# Side-chain preferences of a minibinder against a cupin type-2 domain-containing protein

The surface that the binder covers on this cupin type-2 domain-containing protein is mostly loop, with some strand and a little helix. It combines a partly hydrophobic loop near the N-terminus, polar and aromatic strand residues, and an acidic C-terminal stretch. The binder has 93 residues in four helices.

Target sequence: MEYEVVDTDSVAEIEMAGIDQFPAGHKQLTAALGLDETHVNVWRYESGDSTAFHAHREQEEVFYVLEGEFEVTLGDPEDPETRRIGPGSAYAAGPEVGHGHEYLGDDEGLVLAIGAPPVDDTFRDPETL

Starting binder: MTYKDILKIADDYGFDSKKSAEKFSEKVVEEMAKSQSERYGFDYEKAYKELSDFRKQLLKFIFKNYDFKKELSDEERAAIRLYLVSSFNDHTQ

Modelled complex:
Amino acid sequence: MEYEVVDTDSVAEIEMAGIDQFPAGHKQLTAALGLDETHVNVWRYESGDSTAFHAHREQEEVFYVLEGEFEVTLGDPEDPETRRIGPGSAYAAGPEVGHGHEYLGDDEGLVLAIGAPPVDDTFRDPETL
Amino acid sequence: MTYKDILKIADDYGFDSKKSAEKFSEKVVEEMAKSQSERYGFDYEKAYKELSDFRKQLLKFIFKNYDFKKELSDEERAAIRLYLVSSFNDHTQ
Repeated sequence: MEYEVVDTDSVAEIEMAGIDQFPAGHKQLTAALGLDETHVNVWRYESGDSTAFHAHREQEEVFYVLEGEFEVTLGDPEDPETRRIGPGSAYAAGPEVGHGHEYLGDDEGLVLAIGAPPVDDTFRDPETL
Repeated sequence: MTYKDILKIADDYGFDSKKSAEKFSEKVVEEMAKSQSERYGFDYEKAYKELSDFRKQLLKFIFKNYDFKKELSDEERAAIRLYLVSSFNDHTQ
């Protein structure tokens, strides 16, 4: 695409409630902006929601907290580091770096998730490799 | 495999029945596990198993939230398509 502008309030949300280790809903900015080289979502979380702990072979990911408090888990799955972050904070994970986060509130959490390249290189179990 | 690849697969399905959703999602699992194995060296059987378990959760949600005993509206079919395509794409992130 050459360029595009959207208001995220105008982007339809896809509700995902009831799927283990997955956000409650999301807005696919990848599609709304017509992105080819980057994967961008706004993920919505409800009480108890999280991502899976996972890594990528090639993809770099960035997560920026828009709303709510989150616990981030990073690094080696057998000896991970945890951090608590809130609105205005971000974390990144390069290729092969395990990561995930959990919403700590009881209202609504929002995270801007960005990944590049937009490839299907996700794994949760090191033995999958 | 990318979002555009998943969309291309989706063009072959109507999303108007349980069978259509099952066939689409099964095809995505097959192609994604193949892509992961060929491009990134993933163990095909483990990749397929993980994606199949995810697929089961997606289908459970769809079958709970839509009445496939009636003719689905164009809006309902589009929503099912969007849900399945987007969820597989988000699983890769």

Nothing here is measured in a laboratory: all structures are modelled, and each effect is judged from the computed interface. Each mutant is compared with the baseline, the best design up to that point.

## 1. p.Asp90Asn

This change is predicted to be advantageous. In helix 4, Asp90 lies against target Phe22 and His26 and hydrogen-bonds to His26, Gln28 and Asn41. Asparagine exchanges the Gln28 bond for one to target His39 and also reaches Trp43. A neutral amide, able to donate and accept hydrogen bonds, probably suits this partly aromatic site better than a carboxylate. Asn90 enters the baseline.

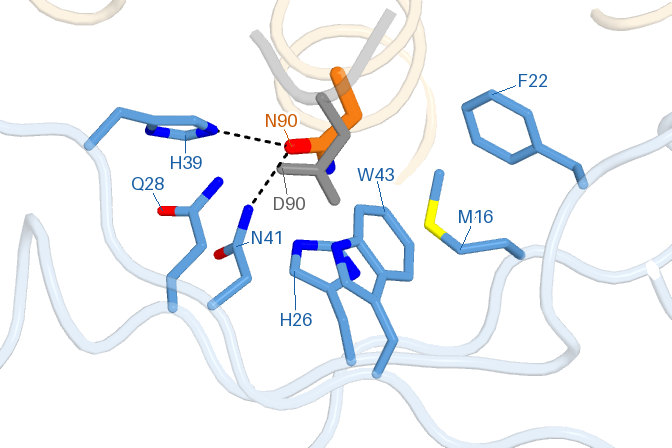
Binder p.Asp90Asn near target Phe22, His26, His39, Asn41 and Trp43, with the old side chain gray, the new one orange and the target's residues blue. Dashes in these pictures mark polar contacts in a single prediction; only those that persist from model to model count as bonds in the text.

## 2. p.Phe61Lys/p.Ser87Gly

Predicted affinity increases. Phe61, in helix 3, rests on target Ala17 and Gly18, whereas lysine lies along Glu15 and Met16, forms a salt bridge with Glu15 and hydrogen-bonds to the Ala17 backbone. Position 87, in helix 4, only grazes the target with either residue. The new charge pair is a plausible explanation, although it is not isolated. Both changes are retained.

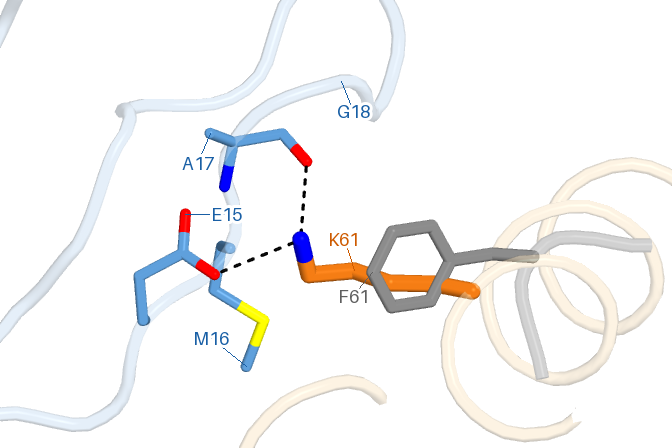
Binder p.Phe61Lys beside target Glu15, Met16, Ala17 and Gly18.

## 3. p.Phe42Leu/p.Glu50Leu

The pair is predicted to be severely damaging. In the baseline, loop residue Phe42 sits among target Arg57, Asp121, Thr122, Phe123 and Thr128, while Glu50 in helix 3 touches target Arg124. The mutant cannot be placed reliably, so its contacts are unknown. Losing the broad ring, the acid or both could be responsible.

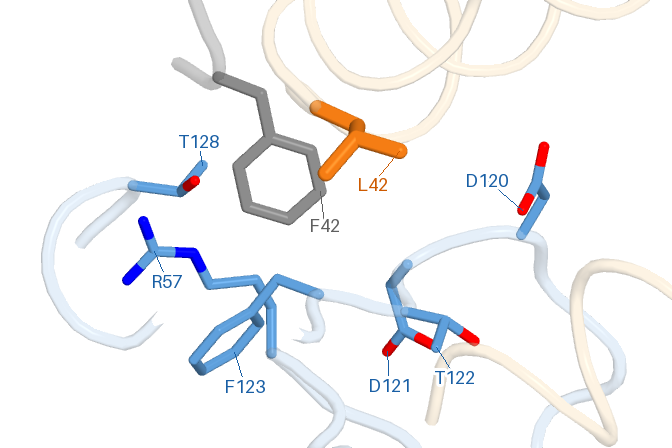
Binder p.Phe42Leu, overlaid on the earlier pose, with target Arg57, Asp121, Phe123 and Thr128.

## 4. p.Tyr40Arg/p.Lys61Tyr

Predicted affinity decreases sharply. Tyr40, in helix 2, contacts target Arg57, Asp120 and Asp121 and hydrogen-bonds to Glu58. Arginine makes a salt bridge with Glu58 but leaves both aspartates. Tyr61 touches only target Ala17, giving up the Glu15 salt bridge. Either loss may outweigh the new ion pair, and the baseline stands.

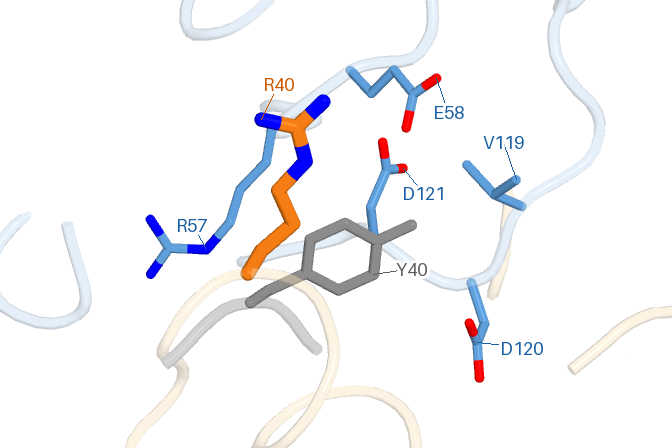
Binder p.Tyr40Arg with target Arg57, Glu58, Asp120 and Asp121.

## 5. p.Glu50Tyr/p.Ser86Pro

This mutant is predicted to be damaging and is set aside. Tyr50 still lies against target Arg124 and hydrogen-bonds to it. In helix 4, however, replacing Ser86 removes a hydrogen bond to target His26 and most contact with Gln28, and the binder shifts. Proline may distort the helix, though the lost charge at position 50 could also contribute.

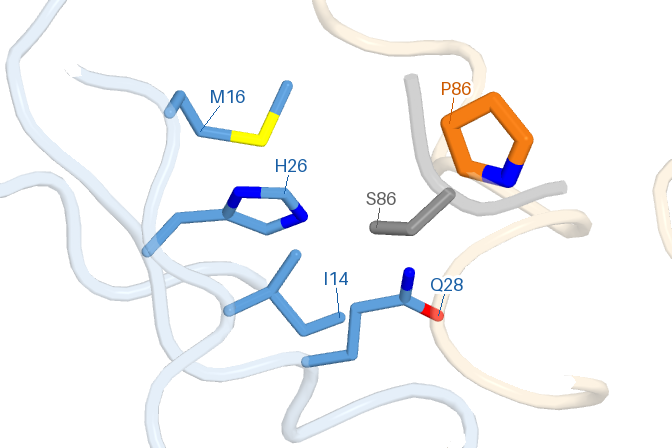
Binder p.Ser86Pro near target His26 and Gln28.

## 6. p.Arg39Lys/p.Lys46Arg

Both changes are predicted to be tolerated together, with no clear gain, so neither is kept. Position 39, in helix 2, loses its salt bridge to target Glu58. In helix 3, Lys46 pairs with target Asp125 and Glu127; arginine keeps the Glu127 bridge and adds contact with Thr128. The lost ion pairs appear either dispensable or offset by new contacts.

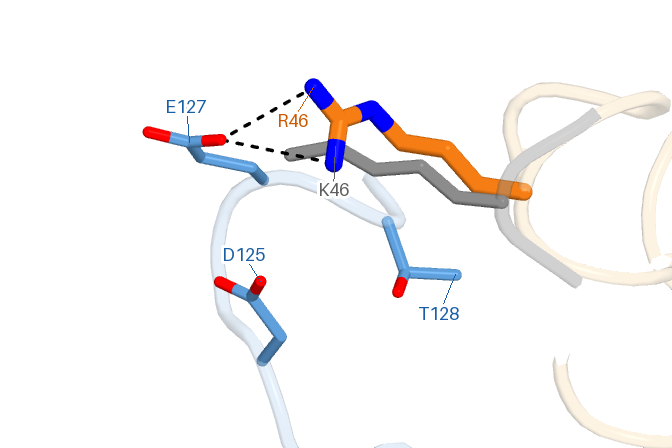
Binder p.Lys46Arg with target Asp125, Glu127 and Thr128.

## 7. p.Tyr40Lys

Here predicted affinity decreases steeply. Lysine abandons all of the tyrosine's partners and merely brushes target Thr128. The binder moves, separating its Gln36 from target Asp120 and its Phe42 from target Arg57 and Asp121. Despite the nearby acids, a flexible cation seems a poor substitute for the ring, and Tyr40 stays.

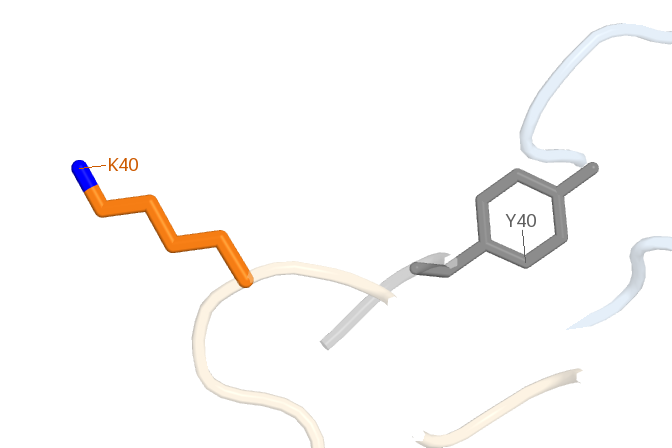
Binder p.Tyr40Lys, with the old binder superimposed on the new pose.

## 8. p.Tyr3His/p.Tyr83Arg

Predicted affinity is essentially unchanged, as is the baseline. In helix 1, the smaller His3 loses the tyrosine's contact with target Ala31. In helix 4, Arg83 preserves contact with target Ile14 and Met16, presumably through its aliphatic stem, and adds a hydrogen bond to the Glu15 backbone. Neither tyrosine looks essential, although opposing effects could cancel.

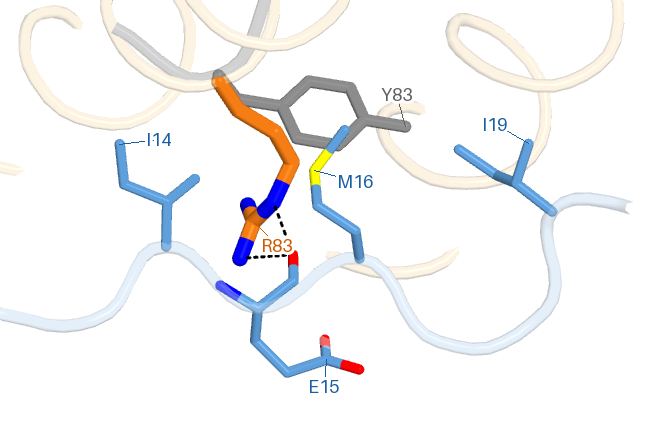
Binder p.Tyr83Arg beside target Ile14, Glu15 and Met16.

## 9. p.Phe42Met/p.Glu50Leu

A heavily damaging effect is predicted, and the mutant is discarded. As in mutant 3, no dependable pose emerges. Flexible methionine, replacing the ring that spans target Arg57 and Phe123, does not rescue the design. Because both mutants also put leucine in place of the acid facing target Arg124, the two positions remain confounded.

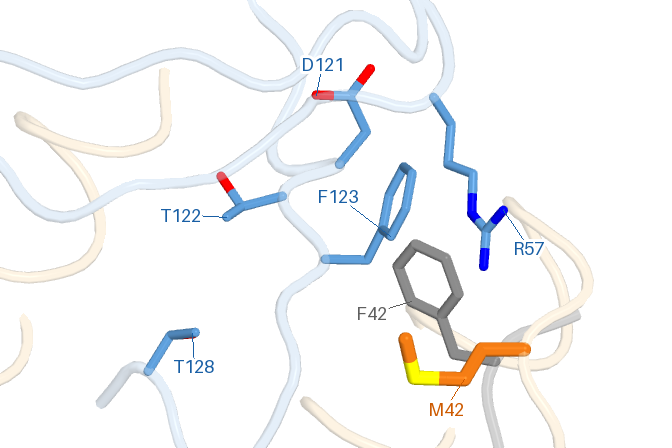
Binder p.Phe42Met with target Arg57, Asp121, Phe123 and Thr128.

## 10. p.Tyr40Gln

Glutamine is predicted to be damaging, though less so than lysine. It stays against target Arg57 and Asp121 and forms a backbone hydrogen bond to Arg57, but lacks the tyrosine's Asp120 contact and Glu58 bond. An amide probably fills this site less completely than a ring. The baseline keeps Tyr40.

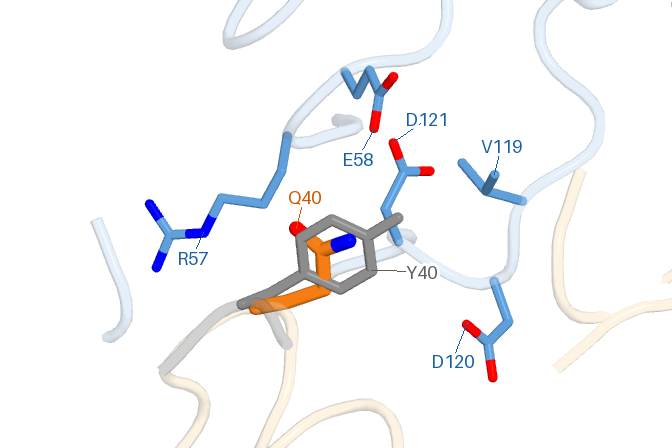
Binder p.Tyr40Gln among target Arg57, Glu58, Asp120 and Asp121.

## 11. p.Tyr40His/p.His91Tyr

This combination is predicted to be advantageous and becomes the baseline. His40 gives up the Glu58 bond but lies against target Val119, Asp120 and Asp121 and hydrogen-bonds to Asp120. In helix 4, Tyr91 loses one hydrogen bond to target Arg124, keeps the backbone bond and packing there, and reaches Phe22. The result fits a preference for a polar ring at position 40, but either change could supply the gain.

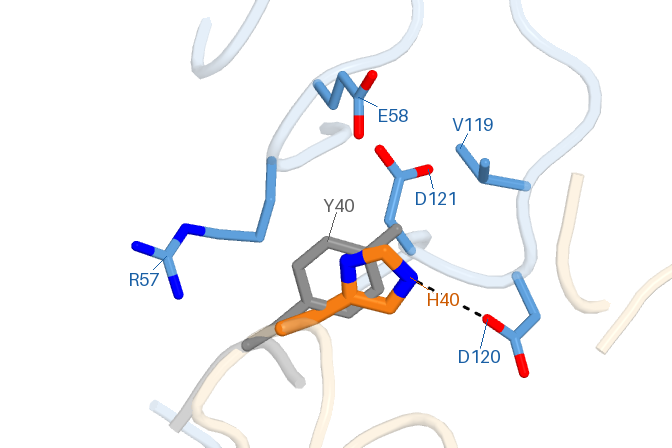
Binder p.Tyr40His with target Arg57, Val119, Asp120 and Asp121.

## 12. p.Gln36Tyr/p.Glu50Tyr

Predicted affinity decreases greatly, so neither change is adopted. In helix 2, Tyr36 still touches target Asp120 but lacks the glutamine's hydrogen bond to its backbone. Tyr50 forfeits the salt bridge that Glu50 now makes with target Arg124. The pose shifts and binder His40 loses Val119 and Asp120, suggesting that one or both polar links help position this side of the binder.

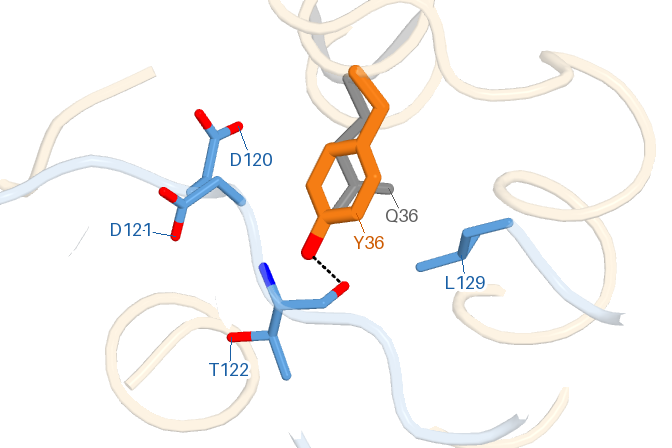
Binder p.Gln36Tyr near target Asp120, Asp121 and Thr122.

## 13. p.Gln57Arg/p.Tyr91Thr

These changes are predicted to be strongly damaging and are dropped. In helix 3, the new arginine keeps the glutamine's hydrogen bond to the target Asp20 backbone, but no longer rests on Ile19 or Asp20 and brings positive charge close to target Arg124. Thr91 scarcely reaches target Phe22 and Arg124. Repulsion and lost aromatic packing are both plausible causes.

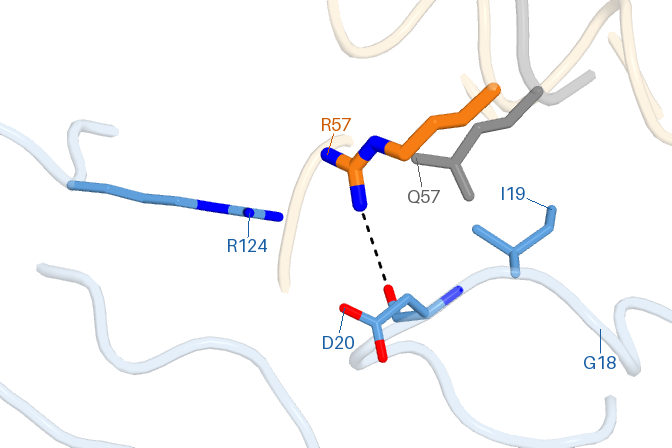
Binder p.Gln57Arg with target Ile19, Asp20 and Arg124.

## 14. p.Leu7Asp/p.Gly87Ser

Predicted affinity increases, and both changes join the baseline. Position 7, in helix 1, makes no stable target contact, and the restored Ser87 only skims target Ile14, Met16 and Phe22, so direct contacts do not explain the gain. Elsewhere, binder Leu58 and Lys61 meet target Ile19, and binder Asn90 bonds to Gln28. Serine may support helix 4 better than glycine, but this is untested alone.

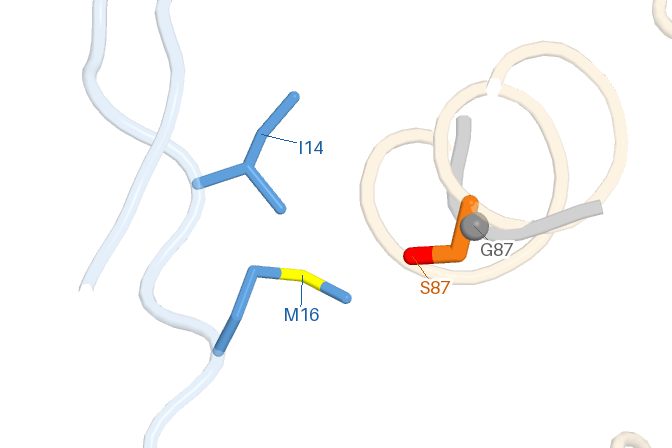
Binder p.Gly87Ser near target Ile14 and Met16.

## 15. p.Phe42Leu/p.Asn90His

The predicted effect is damaging, and the baseline is unaltered. Leu42 retains only target Arg57 and Phe123 from the broad patch covered by phenylalanine. His90 touches more of the target, including Met16 and Pro23, yet loses the asparagine's hydrogen bonds to His26, Gln28 and Asn41. Either loss may matter. This mutant keeps Glu50 and remains placeable, hinting that Leu50 contributes to the collapse of mutant 3, although the backgrounds differ.

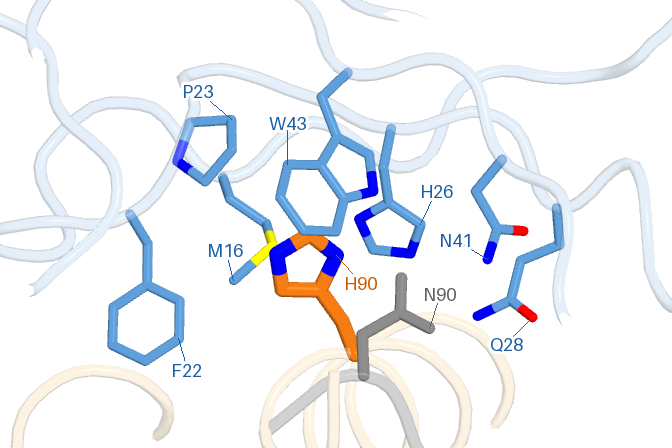
Binder p.Asn90His with target Met16, Phe22, Pro23, His26, Gln28 and Asn41.

## 16. p.Ser86Arg

Arginine is predicted to be tolerated but offers no clear advantage, so Ser86 remains. The serine's hydrogen bonds to target His26 and Gln28 give way to packing against Ile14 and Gln28. Those bonds thus seem replaceable, which suggests that their loss alone does not account for mutant 5.

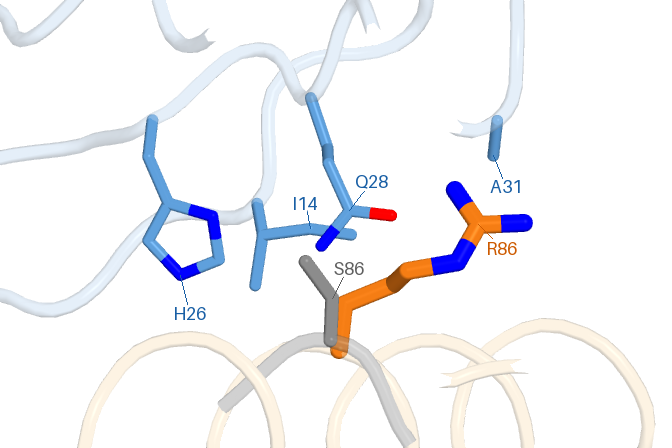
Binder p.Ser86Arg beside target Ile14, His26 and Gln28.

## What the predictions favor on this target

The best design is mutant 14, which has a confidently modelled interface and far higher predicted affinity than the start. It carries p.Leu7Asp/p.Tyr40His/p.Phe61Lys/p.Asp90Asn/p.His91Tyr.

Final binder: MTYKDIDKIADDYGFDSKKSAEKFSEKVVEEMAKSQSERHGFDYEKAYKELSDFRKQLLKKIFKNYDFKKELSDEERAAIRLYLVSSFNNYTQ

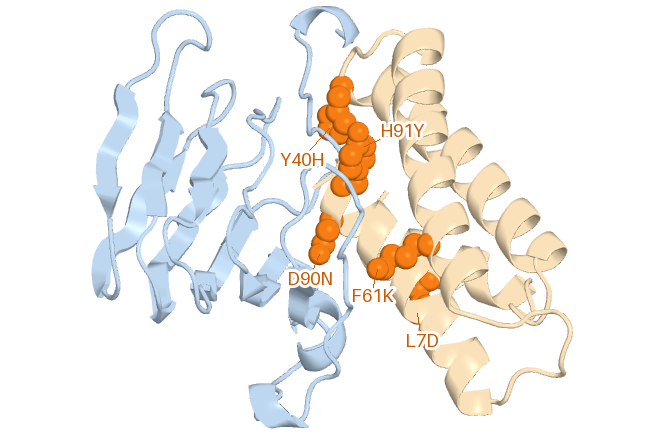
The final complex, with the target pale blue, the binder pale orange and side chains that differ from the start as orange spheres.

Against the target's strands, the predictions favor a neutral amide at binder position 90, hydrogen-bonding to His26, Gln28 and Asn41; this is the only gain isolated by a single change. Along the target's C-terminal stretch, they favor a polar ring, histidine or tyrosine, at position 40. Evidence from paired changes also supports Phe42 beside target Phe123, Gln36 at Asp120, Glu50 opposite Arg124, Tyr91 between Phe22 and Arg124, and Lys61 at Glu15.

Binder positions 3, 39, 46, 83 and 86 appear more permissive. The predictions argue against lysine or glutamine at position 40 and, less certainly, against arginine there, a non-aromatic residue at 42, loss of the acid at 50, proline at 86, and a positive charge at 57 close to target Arg124.